How does a binder hold on to a site where greasy side chains sit among polar groups and exposed backbone? It must cover the former while replacing the hydrogen bonds that the latter make with water. Here the site spans helix, loop and strand on a putative bacterial pterin-4-alpha-carbinolamine dehydratase, and the binder is a nanobody.

Target sequence: MNPLSRSSCEACSAGSKALSAEQCTALLQQLPGWQLSSTDGMAQLSKTYLFSNFSQALAFSNQVGSISEAQNHHPQLVTEWGKVTVRWWTHALAGLHRNDFIMAARTDDLAQHAEGLKSS

Starting nanobody: QVKLQQSGGGLVQPGGSLRLSCAASESISGIVMMGWYRQAPGNQRELVATIFTDDITMYADSVKGRFTISRDNAKNTVYLQMNNLEPGDTAVYYCNLLVQINPYSRKNYWGQGTQVTVSS

The two are predicted to dock like this:
């Protein structure tokens, strides 16, 4: 039960402020399995989830898509046989916002109830 | 157990440079981030710099452009190059590793601290 997943997302606008180094570091400590990655110079939160087969991986990806549409904040999803990689970042900031960490925690909550999730 | 051994530091005049090193006693898999913190007498510990798994770096505003964090994975070592030092940089510097120890938990490791004194 991660209290971060219960936090409200802020309105996402071009005027929103990117997180400081201290804020990112502290938030990342609360998210086991999440790491920072870089794509085109943009920092992203990234986690890979393992599943028993492709169908269960795809079903999980669709669940993440549903919460993404509800929040109007969208990740990269890479669905492979038995594996989903999820990446969150804020396009308007070319980097990370607190909302990305909130959505990462909500992604973990979805995974806890996903059929076929493997413990690594 | 993993131990972090710090070296470098000492007394330097304003405008001078120092390089801090922090070596792990053994190769560590699962490092999420490496960082440097500092604490001056009477102050709270503050983040100075962090390097993440994809070589993404972040810095406190007070040290941007003067300090550079780097790592050498072959030597299990993280470095802090400190240039153009100011009296306000005087502090005990601590290295930190955040390590994913299993799918559900992470552990912080701290070095013993290294005194940096900037005085004319």
């Amino acid at each position: 039960m991660n209290p971060l997943s219960r936090s409200s997302c802020e309105a996402c606008s071009a005027g929103s402020k990117a997180l400081s180094a201290e804020q990112c570091t502290a938030l990342l400590q609360q998210l086991p399995g999440w790491q920072l990655s870089s794509t085109d110079g943009m920092a992203q939160l990234s986690k890979t989830y393992l599943f028993s087969n492709f169908s269960q991986a795809l079903a999980f990806s669709n669940q993440v898509g549903s919460i993404s549409e509800a929040q109007n904040h969208h990740p990269q999803l890479v669905t492979e046989w038995g594996k989903v990689t999820v990446r969150w970042w804020t396009h308007a900031l070319a980097g990370l916002h607190r909302n990305d960490f909130i959505m990462a925690a909500r992604t973990d909550d979805l995974a806890q109830h996903a059929e076929g999730l493997k413990s690594s | 157990q993993v131990k972090l051994q710090q070296s470098g530091g000492g007394l330097v005049q304003p405008g001078g440079s120092l390089r801090l090193s922090c070596a792990a006693s053994e190769s560590i898999s699962g490092i999420v981030m490496m960082g440097w913190y500092r604490q001056a007498p009477g102050n709270q510990r503050e983040l100075v710099a962090t390097i993440f798994t994809d070589d993404i770096t972040m810095y406190a505003d007070s040290v941007k452009g003067r300090f550079t964090i780097s790592r050498d994975n072959a030597k299990n070592t993280v470095y802090l190059q400190m240039n153009n030092l100011e009296p306000g940089d005087t502090a005990v510097y601590y290295c930190n590793l955040l390590v994913q120890i299993n799918p559900y938990s992470r552990k912080n490791y701290w070095g013993q601290g290294t005194q940096v004194t900037v005085s004319s």

All structures and mutation effects are inferred from computer predictions, not measured. Numbering runs sequentially along each chain, and residues are the nanobody's unless marked as the target's. Each variant is built from and compared with the incumbent, the best design so far.

## Variant 1

Asparagine in place of Thr50, lysine in place of Arg106 and tyrosine in place of Asn108: good idea or bad?

Result: Bad idea; predicted binding drops sharply. In the incumbent, framework Thr50 hydrogen-bonds to target Thr25, and Arg106, in the CDR3 loop, bonds to the backbone of target Leu28, Leu31 and Trp34. The variant has no reliable placement, and no single mutation can be blamed.

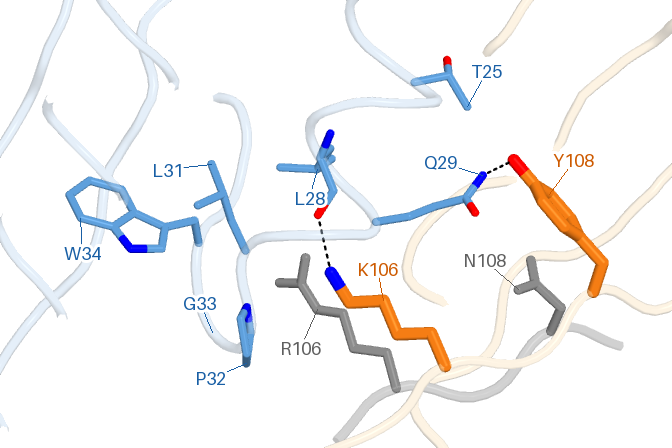
Lysine in place of Arg106 and tyrosine in place of Asn108 near target Gln29, with old side chains gray, new ones orange and target residues blue. The close-ups each come from a single predicted structure, whose polar contacts are dashed; the discussion ignores those that don't recur across predictions.

## Variant 2

How do glycine in place of Ser105 and glutamine in place of Arg106 affect the favourability of binding?

Result: It goes far down in the model. Position 105 grazes target Pro32 either way. Glutamine still rests against that proline, but bonds to the backbone of target Gln29 alone, where arginine has three partners. That loss probably contributes.

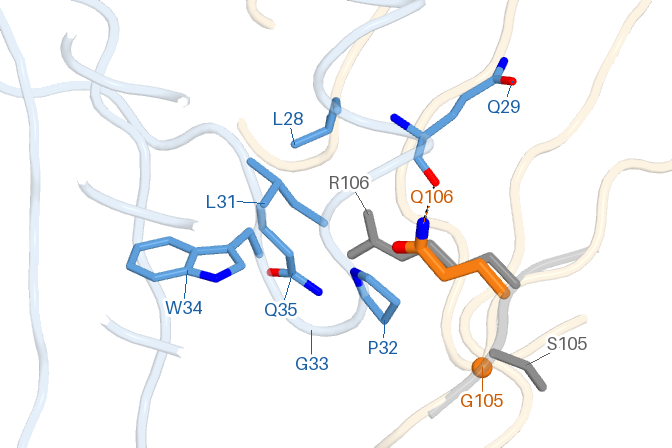
Glutamine in place of Arg106 and glycine in place of Ser105, near target Pro32.

## Variant 3

With leucine in place of Arg106, would the nanobody lose grip?

Result: Yes, its predicted grip loosens greatly, and no dependable pose emerges. Leucine's side chain cannot donate hydrogen bonds, which suggests that this incumbent relies on arginine's bonds to the target backbone.

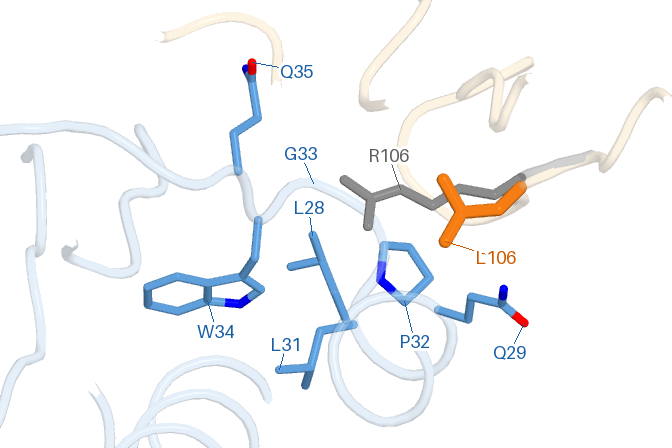
Leucine in place of Arg106, overlaid on the incumbent's pose near target Leu31 and Trp34.

## Variant 4

Is it wise to put leucine in place of Met58, glycine in place of Pro103 and tryptophan in place of Tyr104?

Result: No, modelled binding falls steeply. Met58, in CDR2, sits against target Ala21 and Cys24, while the two CDR3 residues only skim the surface. Disturbed packing or a floppier loop could be responsible, but the new pose is too uncertain to tell.

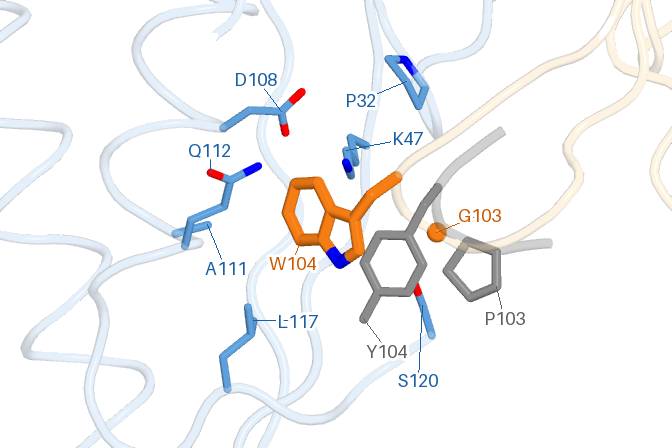
Tryptophan in place of Tyr104 and glycine in place of Pro103, with target Pro32 and Leu117.

## Variant 5

How does binding respond to asparagine in place of Gln100, glycine in place of Asn102 and glutamine in place of Arg106?

Result: Its computed favourability plunges. Position 100 keeps its bond to the backbone of target Gly33, and 102 still has no steady contact. Position 106 loses all its backbone bonds, a plausible cause, and Thr53 loses its bond to target Leu36.

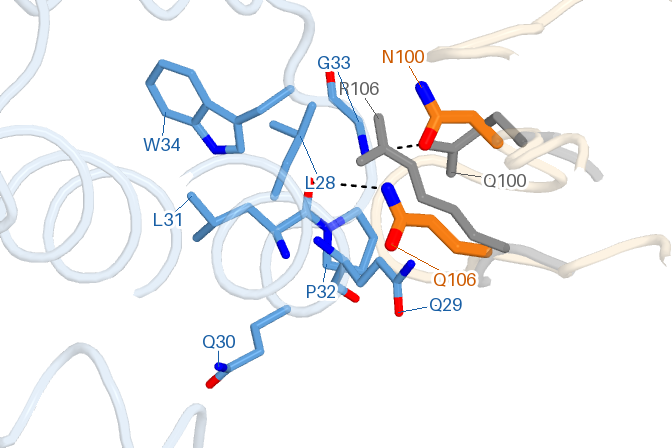
Glutamine in place of Arg106 and asparagine in place of Gln100, near target Pro32 and Gly33.

## Variant 6

Would methionine in place of Phe52, threonine in place of Pro103 and leucine in place of Asn108 loosen the hold?

Result: Yes, the predicted hold is far weaker, with no trustworthy pose. Phe52 lays its CDR2 ring against target Leu28 and Leu36, whereas the other two hardly touch. Losing the ring is a likely cause, though not an isolated one.

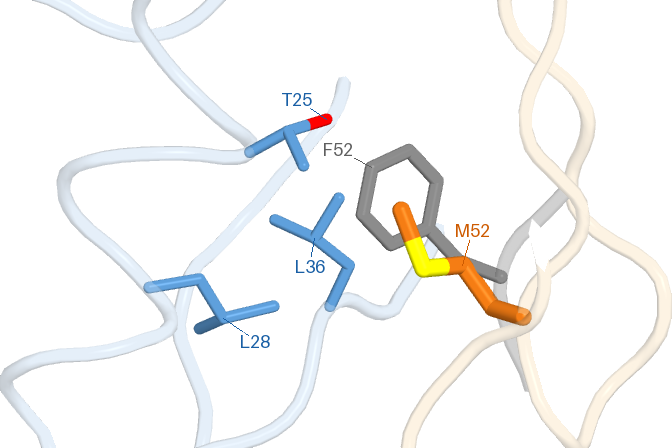
Methionine in place of Phe52, near target Leu28 and Leu36.

## Variant 7

Asparagine in place of Asp54: good idea or bad?

Result: Neither, really. Predicted binding holds about steady, and the incumbent stays. This CDR2 aspartate touches target Ser37 and bonds to the backbone of target Ser38. Neutral asparagine bonds to the backbone of target Leu36 instead, while Thr53 loses its bond there, so gains and losses may cancel.

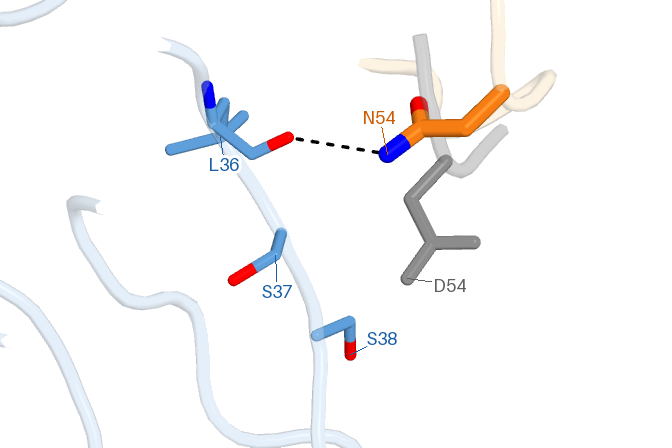
Asparagine in place of Asp54, beside target Leu36, Ser37 and Ser38.

## Variant 8

What do tryptophan in place of Ile56, alanine in place of Ser105 and glutamate in place of Arg106 do to affinity?

Result: Expected affinity goes far down, and the pose is unresolved. In CDR2, Ile56 fits against target Leu36, Ser37, Ser38 and Ala43, where tryptophan may be too bulky. Glutamate, meanwhile, cannot donate arginine's bonds to backbone carbonyls.

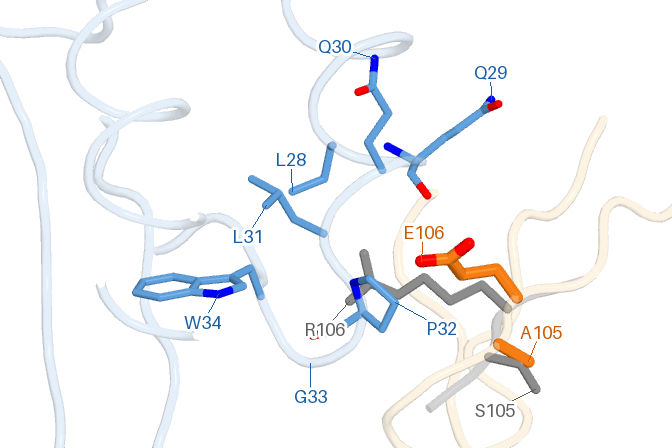
Glutamate in place of Arg106 and alanine in place of Ser105, overlaid on the incumbent's pose near target Pro32.

## Variant 9

Would the grip slip with isoleucine in place of Met58 and asparagine in place of Arg106?

Result: Yes, severely, according to the model, which finds no convincing pose. Branched isoleucine may fit poorly against the target helix, and asparagine may be too short to reach arginine's partners.

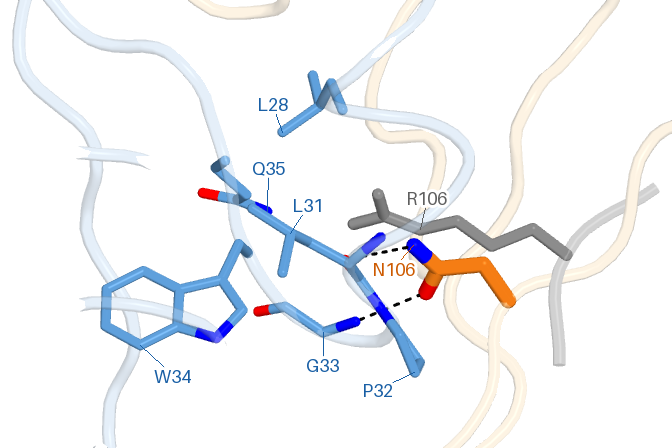
Asparagine in place of Arg106, with target Leu28, Leu31 and Trp34.

## Variant 10

Is alanine in place of Asp54 a good move?

Result: It is; predicted affinity rises, and this becomes the incumbent. Alanine gives up the bond to target Ser38 but still touches target Ser37, and Thr53 now leans on target Gln35. Removing charge seems insufficient, since asparagine brings no gain; a small side chain with little water to shed may suit the spot.

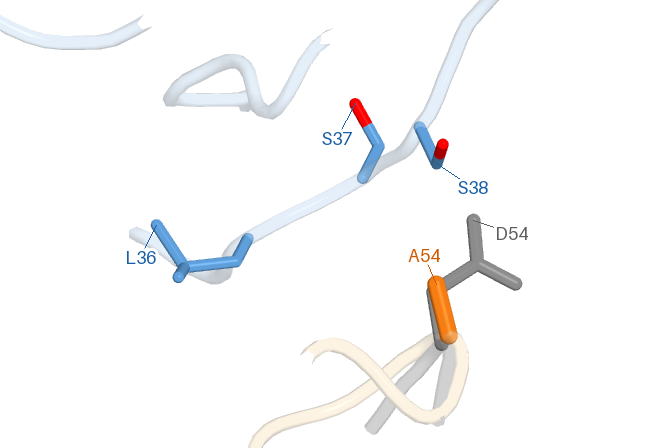
Alanine in place of Asp54, beside target Ser37 and Ser38.

## Variant 11

How is the favourability of binding affected by asparagine in place of Gln100?

Result: It is essentially unaffected in the prediction, so the mutation is not kept. The shorter amide adds a bond to the backbone of target Trp34, but leaves target Pro32, and Ile56 loses some packing. The trade appears even.

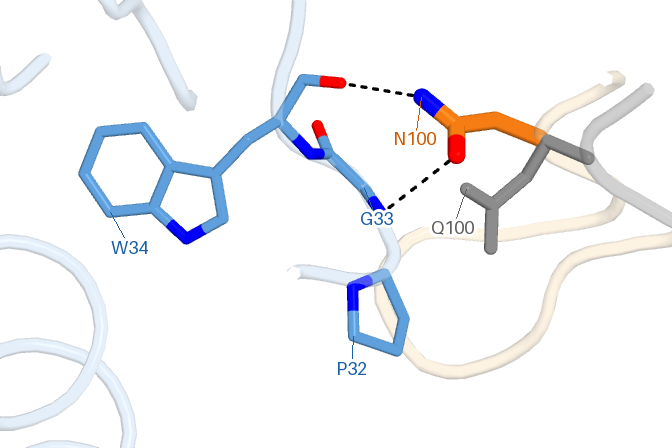
Asparagine in place of Gln100, near target Gly33 and Trp34.

## Variant 12

Would serine in place of Thr53, serine in place of Asn102 and leucine in place of Pro103 cost any grip?

Result: Yes, the modelled grip loosens. Ser53 bonds to target Gln35 but lacks threonine's packing there and its bond to the backbone of target Leu36. Ser102 makes no lasting contact, and Leu103 reaches target Ser119, apparently without compensating.

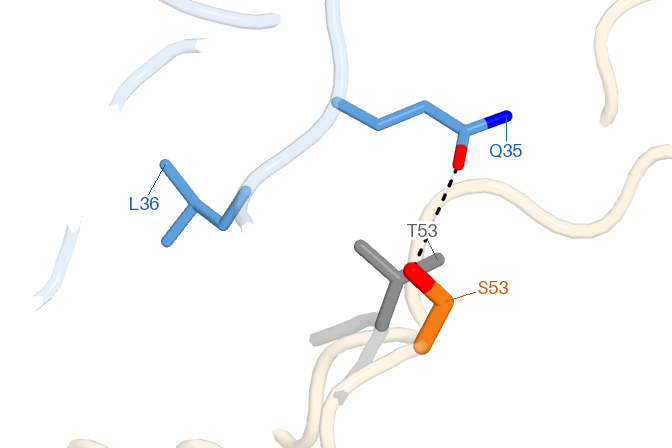
Serine in place of Thr53, beside target Gln35 and Leu36.

## Variant 13

Arginine in place of Thr53 and valine in place of Ile56: help or harm?

Result: Harm; predicted binding drops. Arginine merely brushes target Gln35, without threonine's backbone bond, and the smaller valine loses target Leu36 and Ala43. Together they seem to weaken CDR2's fit along the strand.

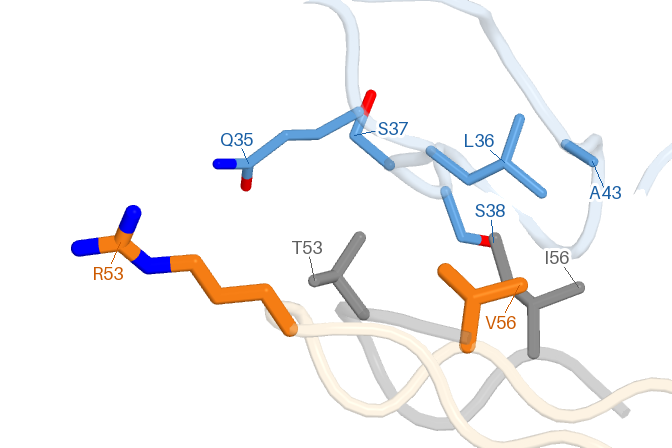
Valine in place of Ile56 and arginine in place of Thr53, near target Gln35 and Leu36.

## Variant 14

Where does affinity go with phenylalanine in place of Met58 and tyrosine in place of Arg106?

Result: Far down, as computed. Rigid rings replace flexible chains that meet the target helix and the loop after it. They may not fit, but there is no credible pose to check.

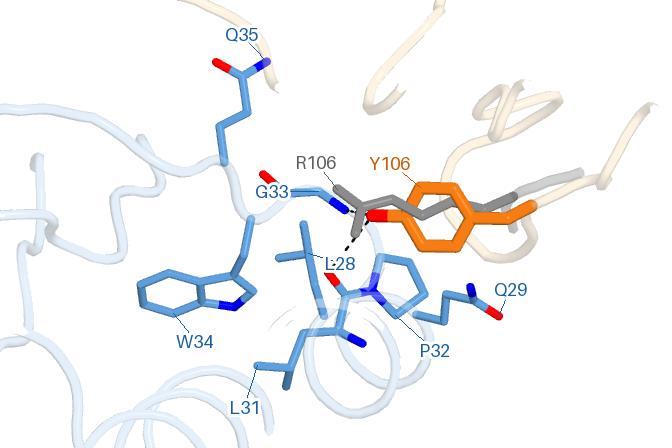
Tyrosine in place of Arg106, with target Leu28 and Pro32.

## Variant 15

With arginine in place of Tyr104 and lysine in place of Arg106, would the hold weaken?

Result: Yes, the predicted hold weakens. Position 104 still only grazes target Pro32. Lysine keeps all three of arginine's backbone partners but stops packing against that proline, a small difference that does not clearly explain the outcome.

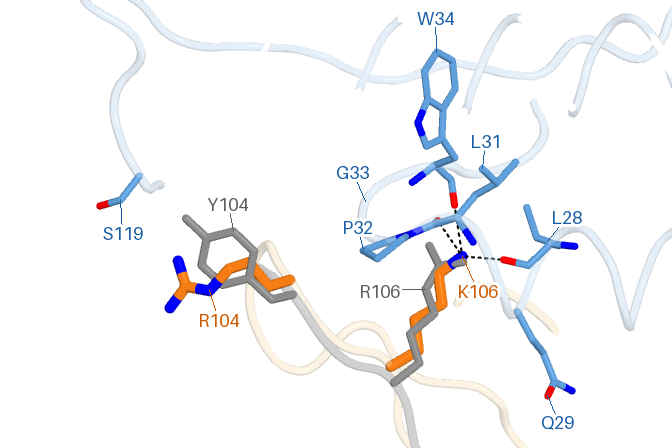
Lysine in place of Arg106 and arginine in place of Tyr104, near target Pro32.

## Variant 16

Leucine in place of Pro103, phenylalanine in place of Tyr104 and glutamine in place of Arg106: good idea or bad?

Result: Good idea; predicted affinity rises, and all three join Ala54 in the incumbent. Two positions that scarcely touched the target now engage it. Leu103 lies against target Lys47, Tyr49 and Leu117, its backbone bonding to that lysine, and Phe104 meets target Asp108, Ala111, Gln112 and Leu117. Gln106 bonds to the backbone of target Leu28 and Gln29.

Since Gln106 also appears in two much poorer variants, the new hydrophobic packing plausibly drives the gain, though no mutation is tested alone.

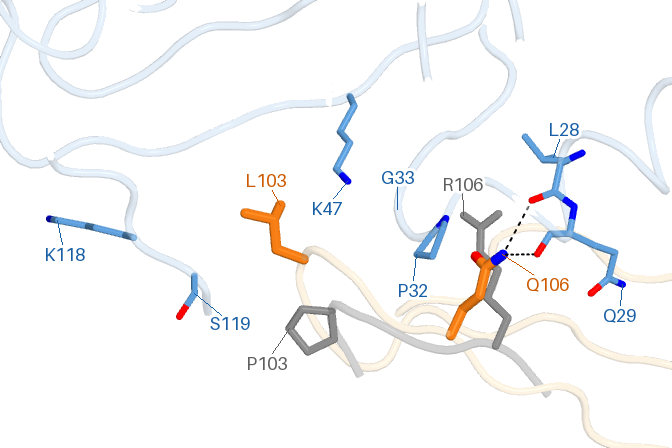
Glutamine in place of Arg106 and leucine in place of Pro103, with target Gln29 and Lys47.

## Variant 17

How favourable is binding with glutamine in place of Ile56, histidine in place of Met58 and phenylalanine in place of Gln106?

Result: Far less favourable in the model, with no settled pose. Two hydrophobic CDR2 contacts turn polar and position 106 loses its hydrogen-bonding amide; any of these could hurt.

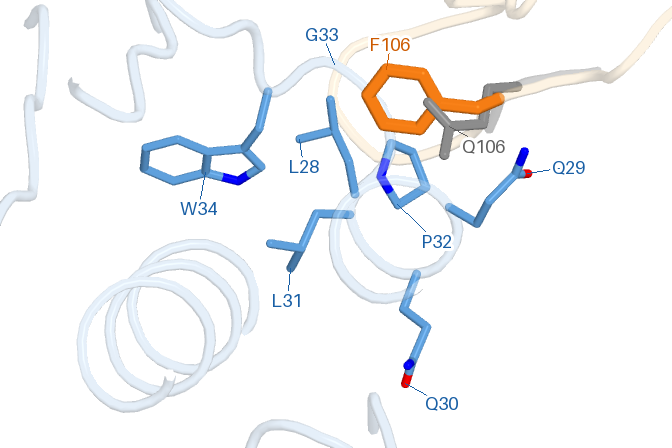
Phenylalanine in place of Gln106, overlaid on the incumbent's pose near target Leu28 and Gln29.

## Variant 18

Would asparagine in place of Gln100 and serine in place of Asn102 loosen the grip?

Result: No, the predicted grip tightens, and both are kept. Gln100 only rests against target Gly33, whereas Asn100 also bonds to the backbone of target Gly33 and Trp34. Ser102 makes little contact, and Gln106 exchanges its backbone bonds for packing against target Gln29. Asn100 alone is neutral in variant 11, so the gain may depend on Ser102 or the remodelled CDR3.

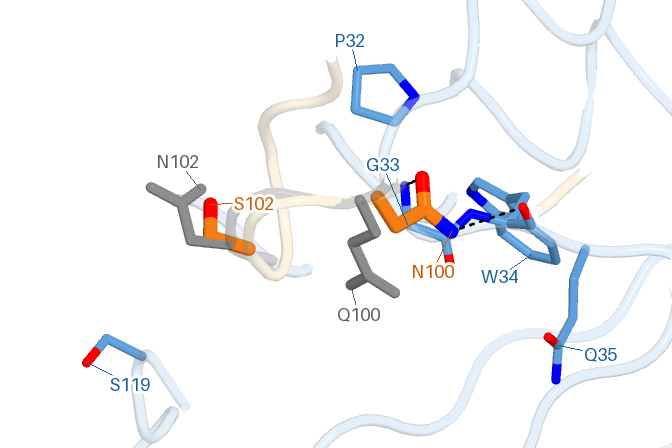
Asparagine in place of Gln100 and serine in place of Asn102, near target Gly33 and Trp34.

## What this target wants

Variant 18 is the best overall, carrying Ala54, Asn100, Ser102, Leu103, Phe104 and Gln106. It is predicted to bind far better than the start, with a confidently modelled interface.

Final sequence: QVKLQQSGGGLVQPGGSLRLSCAASESISGIVMMGWYRQAPGNQRELVATIFTADITMYADSVKGRFTISRDNAKNTVYLQMNNLEPGDTAVYYCNLLVNISLFSQKNYWGQGTQVTVSS

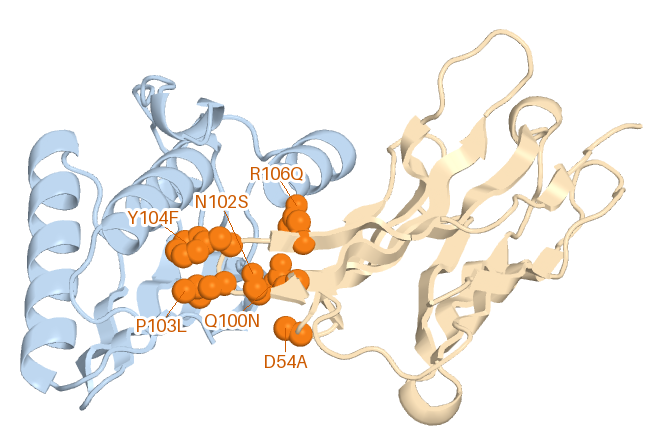
The final complex, with the target pale blue, the nanobody pale orange and mutated side chains as orange spheres.

The predictions favour hydrophobic cover for the target's helix and strand, supplied by Val32, Met33, Leu47, Phe52, Ile56 and Met58, with Thr53 bonding to the strand's backbone and a small alanine at 54. In CDR3 they favour hydrophobic residues at 103 and 104, around target Leu117, and a hydrogen-bond donor for the backbone near target Trp34: Arg106 at first, Asn100 at the end.

They disfavour hydrophobic or acidic residues at 106, and accept glutamine there only alongside Leu103 and Phe104. Every variant altering Phe52, Thr53, Ile56 or Met58 also fares worse, though always with other mutations, so the case for preserving each is suggestive rather than firm.